Interviewer: The target is a cupin type-2 domain-containing protein from Haloferax sulfurifontis: MVEHAALADLPPVMHASVFETDRPKTVRLRLEAGDEVPAHSHPGFDIVFHVVDGRMELTLDGETHEVAAGELMRFGGDRDISPRAPVDCSAVLVFAPTADD

The starting nanobody, numbered sequentially along its chain, is: QVQLVESGGGSVQAGGSLRLSCAASGYTISKSINAWFRQAPGKGDERVAVISEVIFIRNYADSVKGRFTISQDNAKNTVYLQMNSLKPEDTALYYCASSLSGFARSKFDNWGQGTQVTVSS

Predicted starting complex, target first:
């Protein structure tokens, strides 16, 4: 099945699933200024984190990285991850399962 | 009408276990941020656990990490809190809440009435 989506059509919620498939899982994260996502991890996944609007501060295992619109980060899901919004912002996240074999 | 109804509270001796349930109606938990909060007398409330299956988040307060497990059953529209190795300091009113907009307490729009958990030494 082929899916097509426009980010502008997604509901104004914090986490919107972009596609129905979860292989790979694709999520639009929308944060208002001052919002923070609590520390968490995604074992078994690598994450591509693409900031689309604004900028985010992404803390990975206690180290903070600023990611501006148009920039991407890729990291392993075994890290503790905590996004924070210094301004209104949004990102697209792709959760790629790690290969074992 | 949106409702959250907690159950499974009660009295238990230290070291024991309880499983809390939060049955939701009037909305779908699979798309929301779902959380358990607790309030002991004379204290502010504390978010003890939060789950969002949209992005595979589970997060716990340091005070319960390793002892409590949050989960949900989307077919039953029910959120759970498994509480193991209970301590007297876990005594509180436990209540569930949901949000579509964020993780801060002010972002939670739907709240249950609570279920009492009492842990004796």
């Amino acid at each position: 099945m082929v899916e097509h989506a426009a980010l502008a059509d997604l509901p104004p919620v914090m986490h919107a699933s972009v596609f129905e498939t979860d292989r790979p899982k694709t999520v639009r994260l929308r944060l208002e200024a001052g919002d923070e996502v609590p520390a968490h991890s995604h074992p078994g996944f690598d994450i591509v984190f693409h900031v689309v609007d604004g900028r985010m501060e992404l803390t990975l295992d206690g180290e903070t990285h600023e990611v501006a619109a148009g920039e991407l980060m890729r990291f392993g899901g075994d890290r503790d991850i905590s996004p924070r919004a210094p301004v209104d912002c949004s990102a697209v996240l792709v959760f790629a399962p790690t290969a074992d074999d | 009408q949106v409702q959250l109804v907690e159950s499974g509270g009660g009295s238990v001796q230290a070291g024991g276990s309880l499983r809390l349930s939060c049955a939701a109606s009037g909305y779908t938990i699979s798309k929301s941020i779902n959380a358990w909060f607790r309030q002991a007398p004379g204290k502010g409330d504390e978010r003890v656990a939060v789950i969002s299956e949209v992005i595979f988040i589970r997060n716990y307060a340091d005070s319960v990490k390793g002892r409590f497990t949050i989960s949900q059953d989307n077919a039953k529209n029910t959120v759970y809190l498994q509480m193991n190795s209970l301590k007297p300091e876990d005594t509180a009113l436990y209540y569930c809440a949901s949000s579509l907009s964020g993780f801060a307490r002010s972002k939670f729009d739907n709240w249950g009435q609570g279920t009492q958990v009492t842990v004796s030494s």

Designer: All structures and binding outcomes here are predicted by computer rather than measured in a laboratory.

Interviewer: The first step is G to L at position 102, in the binder's CDR3. What happens?

Designer: Predicted binding is much weaker. G102 only grazes the target's M14, and with leucine no reliable pose emerges. The loop may need glycine's small size or backbone freedom. The starting design remains our template.

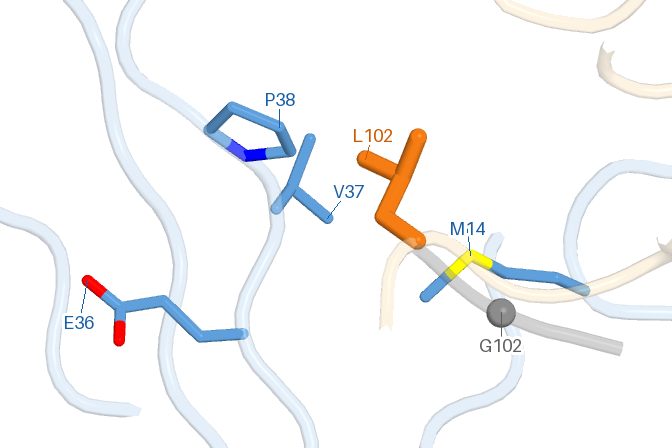
G to L at 102, overlaid on the earlier pose near target M14, E36, V37 and P38, with the old side chain gray, the new orange and the target blue. These views use one predicted model apiece and draw its polar contacts as dashes; the discussion ignores those that don't recur across predictions.

Interviewer: What about L to V at position 100 with G to M at position 102?

Designer: The pair ranks far lower and is dropped. L100 rests against the target's V13 and shares a backbone hydrogen bond with M14, but the variant has no dependable pose. Losing glycine is a plausible cause, though the mutations aren't separated.

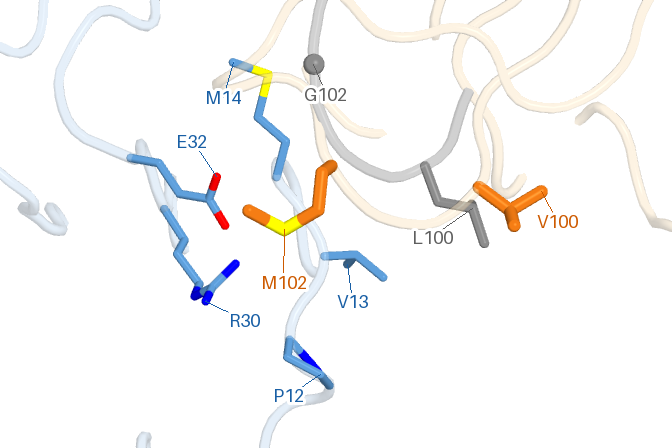
L to V at 100 and G to M at 102, overlaid on the earlier pose near target V13 and M14.

Interviewer: Next come F to Y at position 56, in CDR2, and S to G at position 101, in CDR3.

Designer: Together they are predicted to be harmless, without a gain, so the template stays. Tyrosine keeps phenylalanine's contact with the target's K25 and adds F45. Glycine, like serine, just brushes the target's M14 and D35.

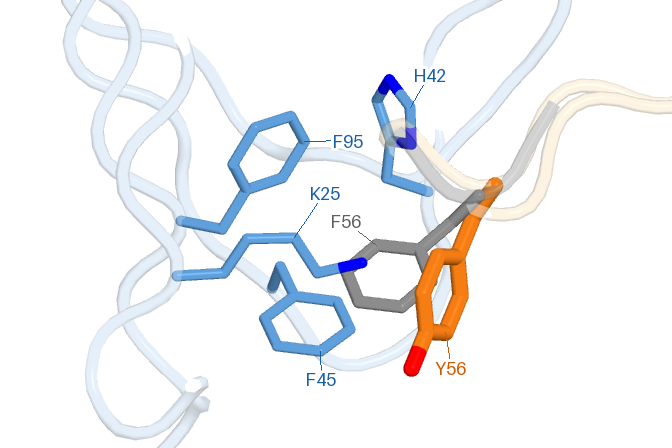
F to Y at 56, with target K25, H42, F45 and F95.

Interviewer: And S to N at position 101?

Designer: It ranks about level and isn't kept. Asparagine reaches the target's P12 and V13 as well as M14 and D35, but all these contacts are faint, suggesting a peripheral position.

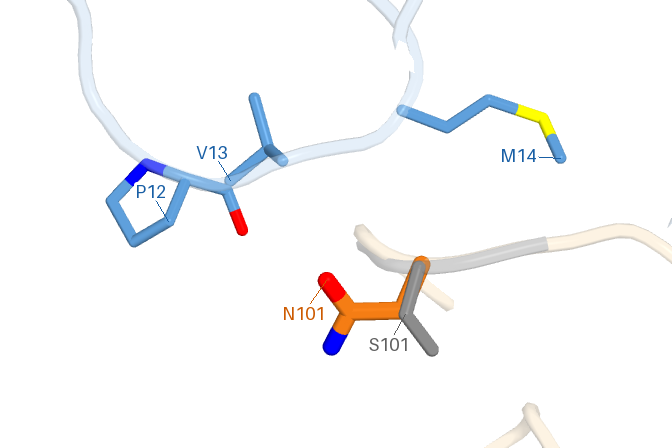
S to N at 101, with target P12, V13 and M14.

Interviewer: How does F to L at position 56 fare?

Designer: This is a far better predicted binder and becomes the template. Phenylalanine lay against the target's K25, while leucine also nestles against F45 and F95. The binder's S52 gains packing and a hydrogen bond with target H15, and its E53 a backbone hydrogen bond to K25, although I55 loses one to H42. A smaller, branched side chain may fit this hydrophobic patch better than a ring, letting CDR2 resettle.

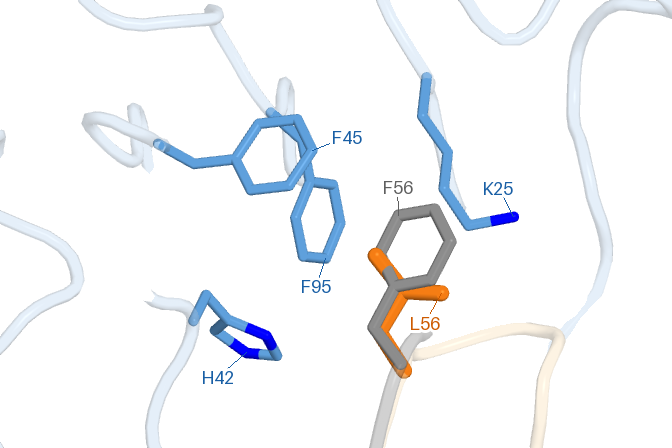
F to L at 56, with target K25, H42, F45 and F95.

Interviewer: Now take I to L at position 55 and S to R at position 101.

Designer: Predicted binding is stronger, and both enter the template. Leucine keeps the contact with target H15 and adds the hydrophobic L29, while arginine only skims M14 and D35, as serine did. The binder's S52 stops packing against H15, and its I57 leaves target P38. Neither mutation can be credited alone.

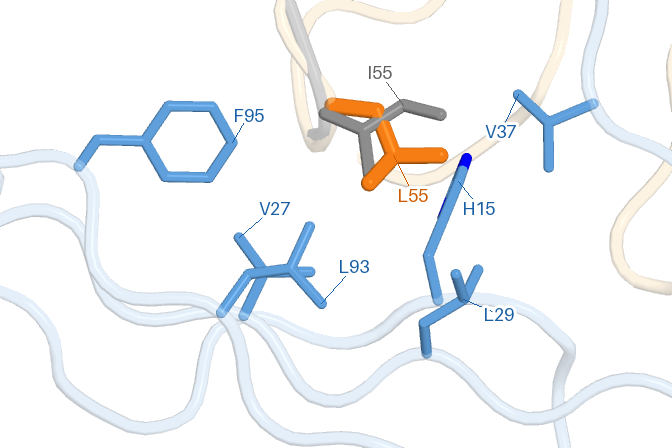
I to L at 55, with target H15, V27, L29 and V37.

Interviewer: What does F to H at position 103, in CDR3, do?

Designer: It is predicted to be very harmful, so phenylalanine stays. Both rings sit against the target's M14, V37 and P38, and the binder's L55 even gains target V27, so the contacts don't explain the drop. A polar ring probably suits this nonpolar surface less well.

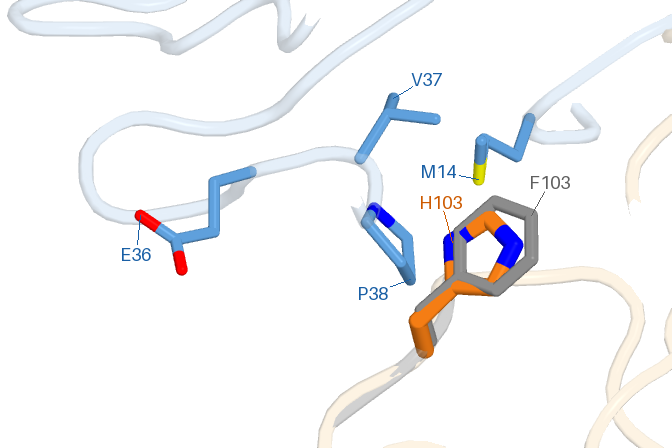
F to H at 103, with target M14, E36, V37 and P38.

Interviewer: Suppose we change E to G at position 53, in CDR2.

Designer: The ranking hardly moves, and neither does the template. Either residue has only slight contact with the target's K25, so glutamate's charge seems to contribute little.

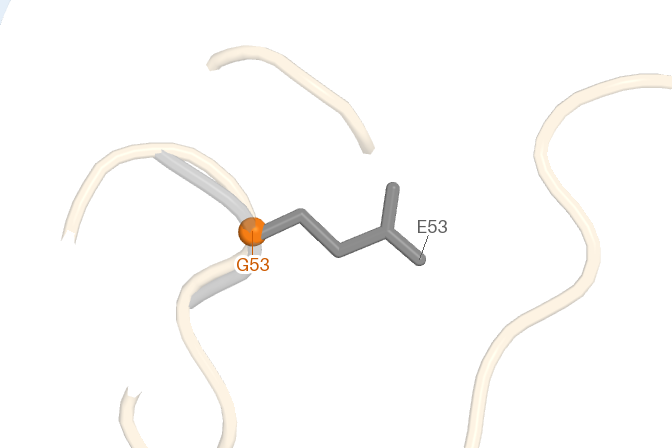
E to G at 53, with no target residue close enough to draw.

Interviewer: The next step pairs V to L at position 54 with F to V at position 103.

Designer: That gives a much poorer predicted binder, which is set aside. Leucine 54 keeps the target's H15 and A16 and the backbone hydrogen bond to K25, but loses V27. Valine 103 keeps target M14 and P38 but loses V37. New contacts from the binder's L55 and L56, to target V27 and H42, don't compensate. Either mutation, or both, could be responsible.

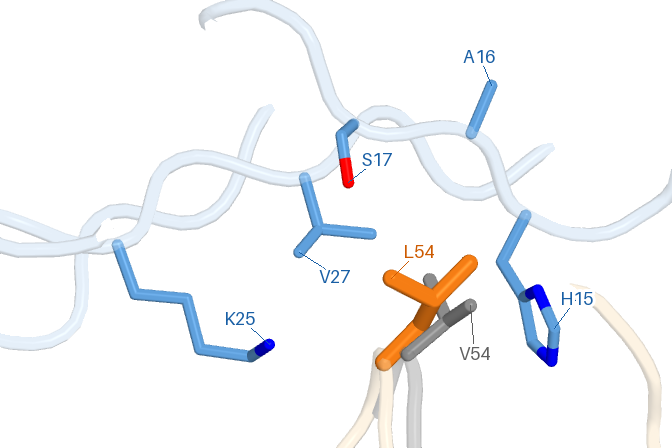
V to L at 54, with target H15, A16, K25 and V27.

Interviewer: Over in CDR1, what about S to D at position 32?

Designer: Predicted binding is essentially unchanged, and serine stays. Both residues merely graze the target's H15, so the added charge appears to find no useful partner.

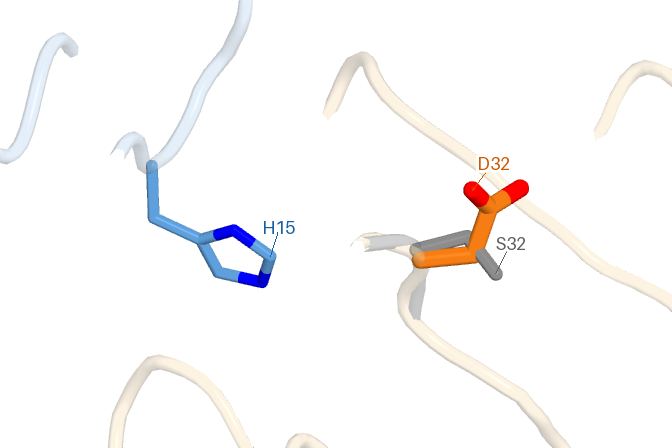
S to D at 32, with target H15.

Interviewer: And its neighbor, I to S at position 33?

Designer: That is expected to hurt, so isoleucine is retained. It presses against the target's H15, whereas serine only brushes M14 and H15. Some contacts appear elsewhere, including a backbone hydrogen bond from binder F103 to target D35, but the binder's K107 loses its salt bridge to D35. Hydrophobic bulk beside H15 seems useful.

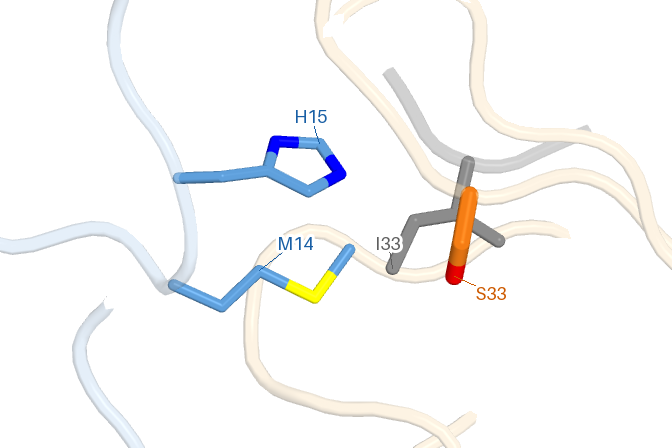
I to S at 33, with target M14 and H15.

Interviewer: What follows from L to A at position 55?

Designer: It ranks about the same, and the template keeps leucine. Alanine still meets the target's H15 but no longer reaches L29, while the binder's F103 picks up H15. The L29 contact therefore looks dispensable.

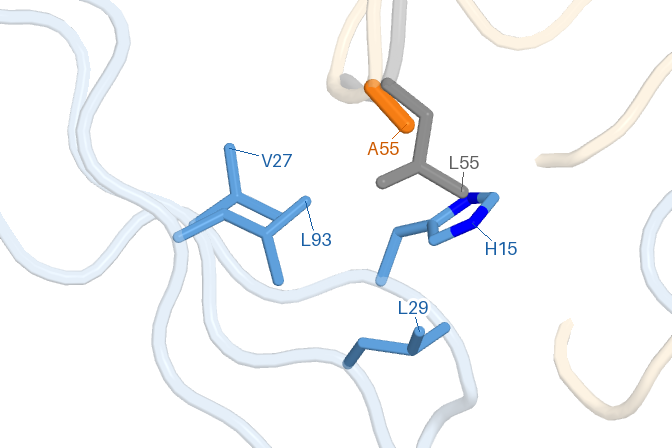
L to A at 55, with target H15, V27, L29 and L93.

Interviewer: Then there's L to R at position 100.

Designer: The mutation is predicted to be harmless but no help, so it isn't adopted. Arginine preserves both the packing on target V13 and the backbone hydrogen bond with M14. That bond needs no particular side chain, and arginine's long stem can presumably stand in for leucine.

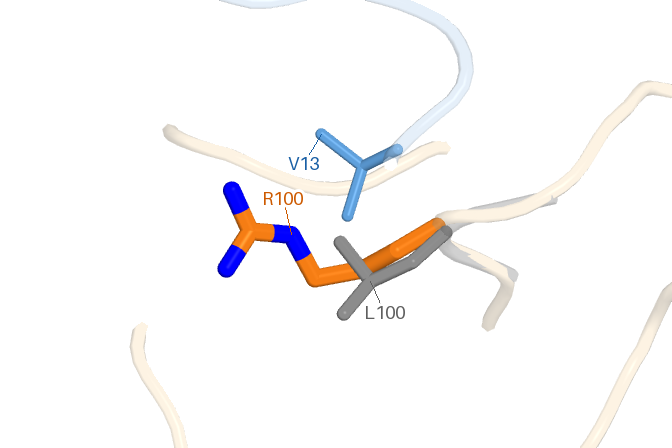
L to R at 100, with target V13.

Interviewer: How about V to H at position 54?

Designer: Predicted binding is far weaker, and valine stays. Histidine holds on to the target's H15, A16 and K25 and adds a hydrogen bond to S17, but loses V27, as leucine did. A compact hydrophobic side chain against that strand seems worth more than the extra polar bond.

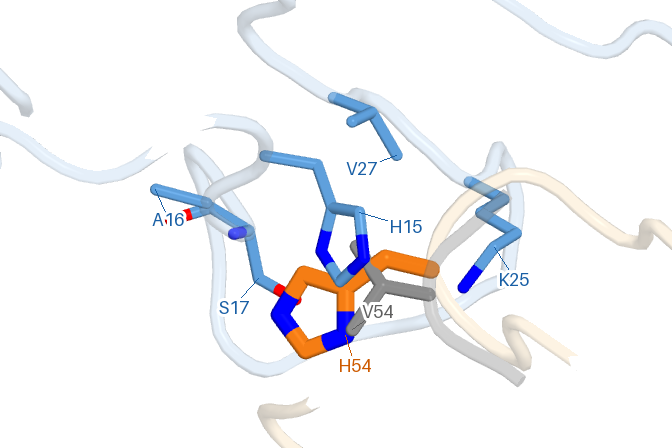
V to H at 54, with target H15, A16, S17, K25 and V27.

Interviewer: Consider S to Y at position 32 together with I to P at position 57.

Designer: The combination is expected to hurt badly and is discarded. Tyrosine still only skims the target's H15, and proline still lies against H40. The binder's L55 gains target V37, but L56 comes away from K25, F45 and F95. Proline's constrained backbone may displace its neighbor, though tyrosine can't be ruled out.

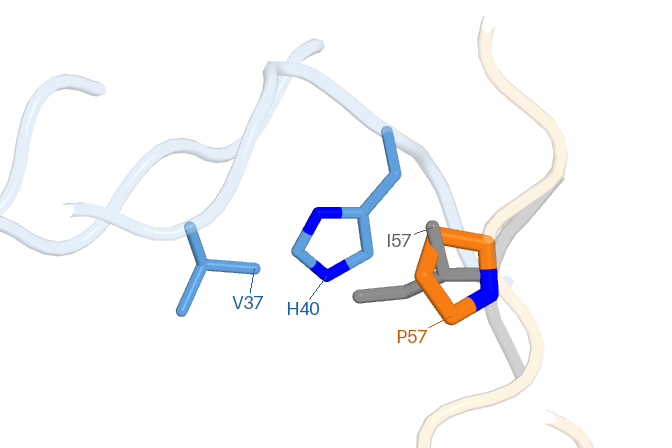
I to P at 57, with target V37 and H40.

Interviewer: What if we make I to L at position 57?

Designer: That is predicted to be helpful, and it joins the template. Leucine sits against the target's H40 as isoleucine did, and the binder's backbone at 55 regains its hydrogen bond to target H42. Moving the branch point away from the backbone may let the loop settle more comfortably.

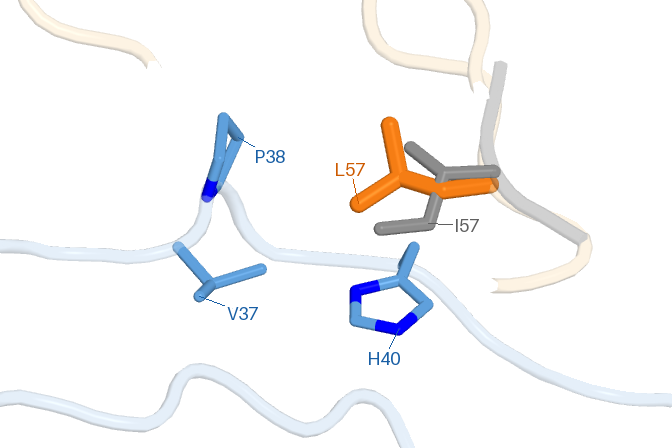
I to L at 57, with target V37, P38 and H40.

Interviewer: Further along CDR2, we have N to V at position 59.

Designer: It ranks level with the template, which keeps asparagine. Valine maintains the contact with target P38 but cannot hydrogen-bond to the backbone of A39. Either that bond adds little or nonpolar packing makes up for it.

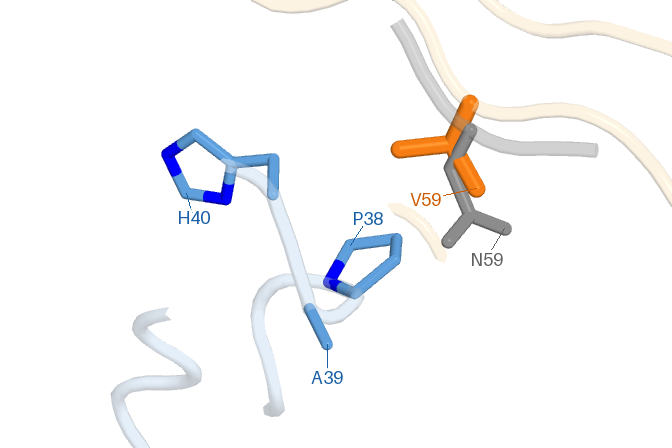
N to V at 59, with target P38, A39 and H40.

Interviewer: What is the effect of G to R at position 102?

Designer: It ranks much lower, so glycine stays. Where glycine grazed the target's M14, arginine packs and forms salt bridges with E32 and D35, but the binder's K107 loses both of its own bridges to them. Binder L56 also gains target H42. Since the uncharged replacements fare badly too, the likelier common cause is the loss of glycine itself.

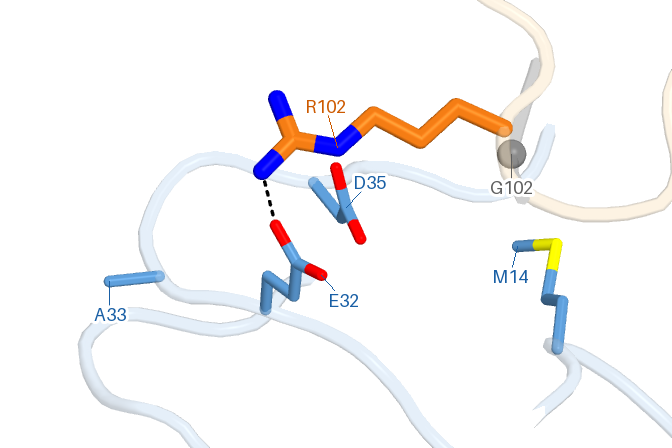
G to R at 102, with target M14, E32, A33 and D35.

Interviewer: And L to Q at position 100?

Designer: Predicted binding stays much the same, and leucine is kept. Glutamine also rests on the target's V13 and preserves the backbone pairing with M14, again suggesting that this position tolerates long polar side chains.

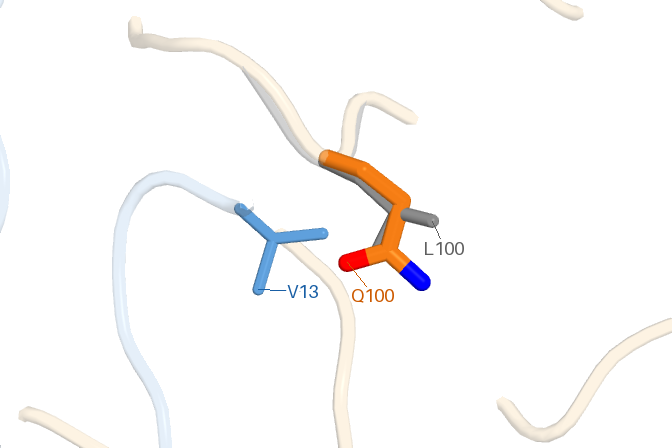
L to Q at 100, with target V13.

Interviewer: Which design comes out best overall?

Designer: The template carrying leucines at 55, 56 and 57 and arginine at 101. It ranks far higher than the start, and its interface is predicted with confidence.

Its sequence is: QVQLVESGGGSVQAGGSLRLSCAASGYTISKSINAWFRQAPGKGDERVAVISEVLLLRNYADSVKGRFTISQDNAKNTVYLQMNSLKPEDTALYYCASSLRGFARSKFDNWGQGTQVTVSS

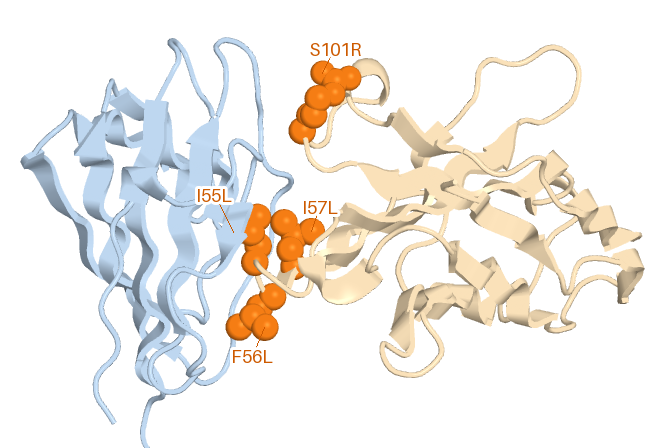
The final complex, with the target pale blue, the binder pale orange and side chains that differ from the start as orange spheres.

Interviewer: So what does this target want from a binder?

Designer: The predictions favor well-fitted hydrophobic side chains in CDR2: compact V54 against the target's H15, A16 and V27, L56 against K25, F45 and F95, and L57 against H40. Backbone hydrogen bonds to target K25 and H42 accompany them, while the binder's S52 and I33 meet H15.

In CDR3, they favor glycine at 102 and phenylalanine at 103, the latter covering the target's M14, V37 and P38. The binder's backbone at 100 pairs with target M14, and its K107 bridges to E32 and D35. Binder positions 32, 53, 55, 59, 100 and 101 each tolerate some change.

They argue against replacing the binder's G102, putting histidine at 54 or 103, shrinking 33 to serine, using a ring at 56, and possibly placing proline at 57. A new hydrogen bond or salt bridge isn't expected to help if it displaces interactions already in place.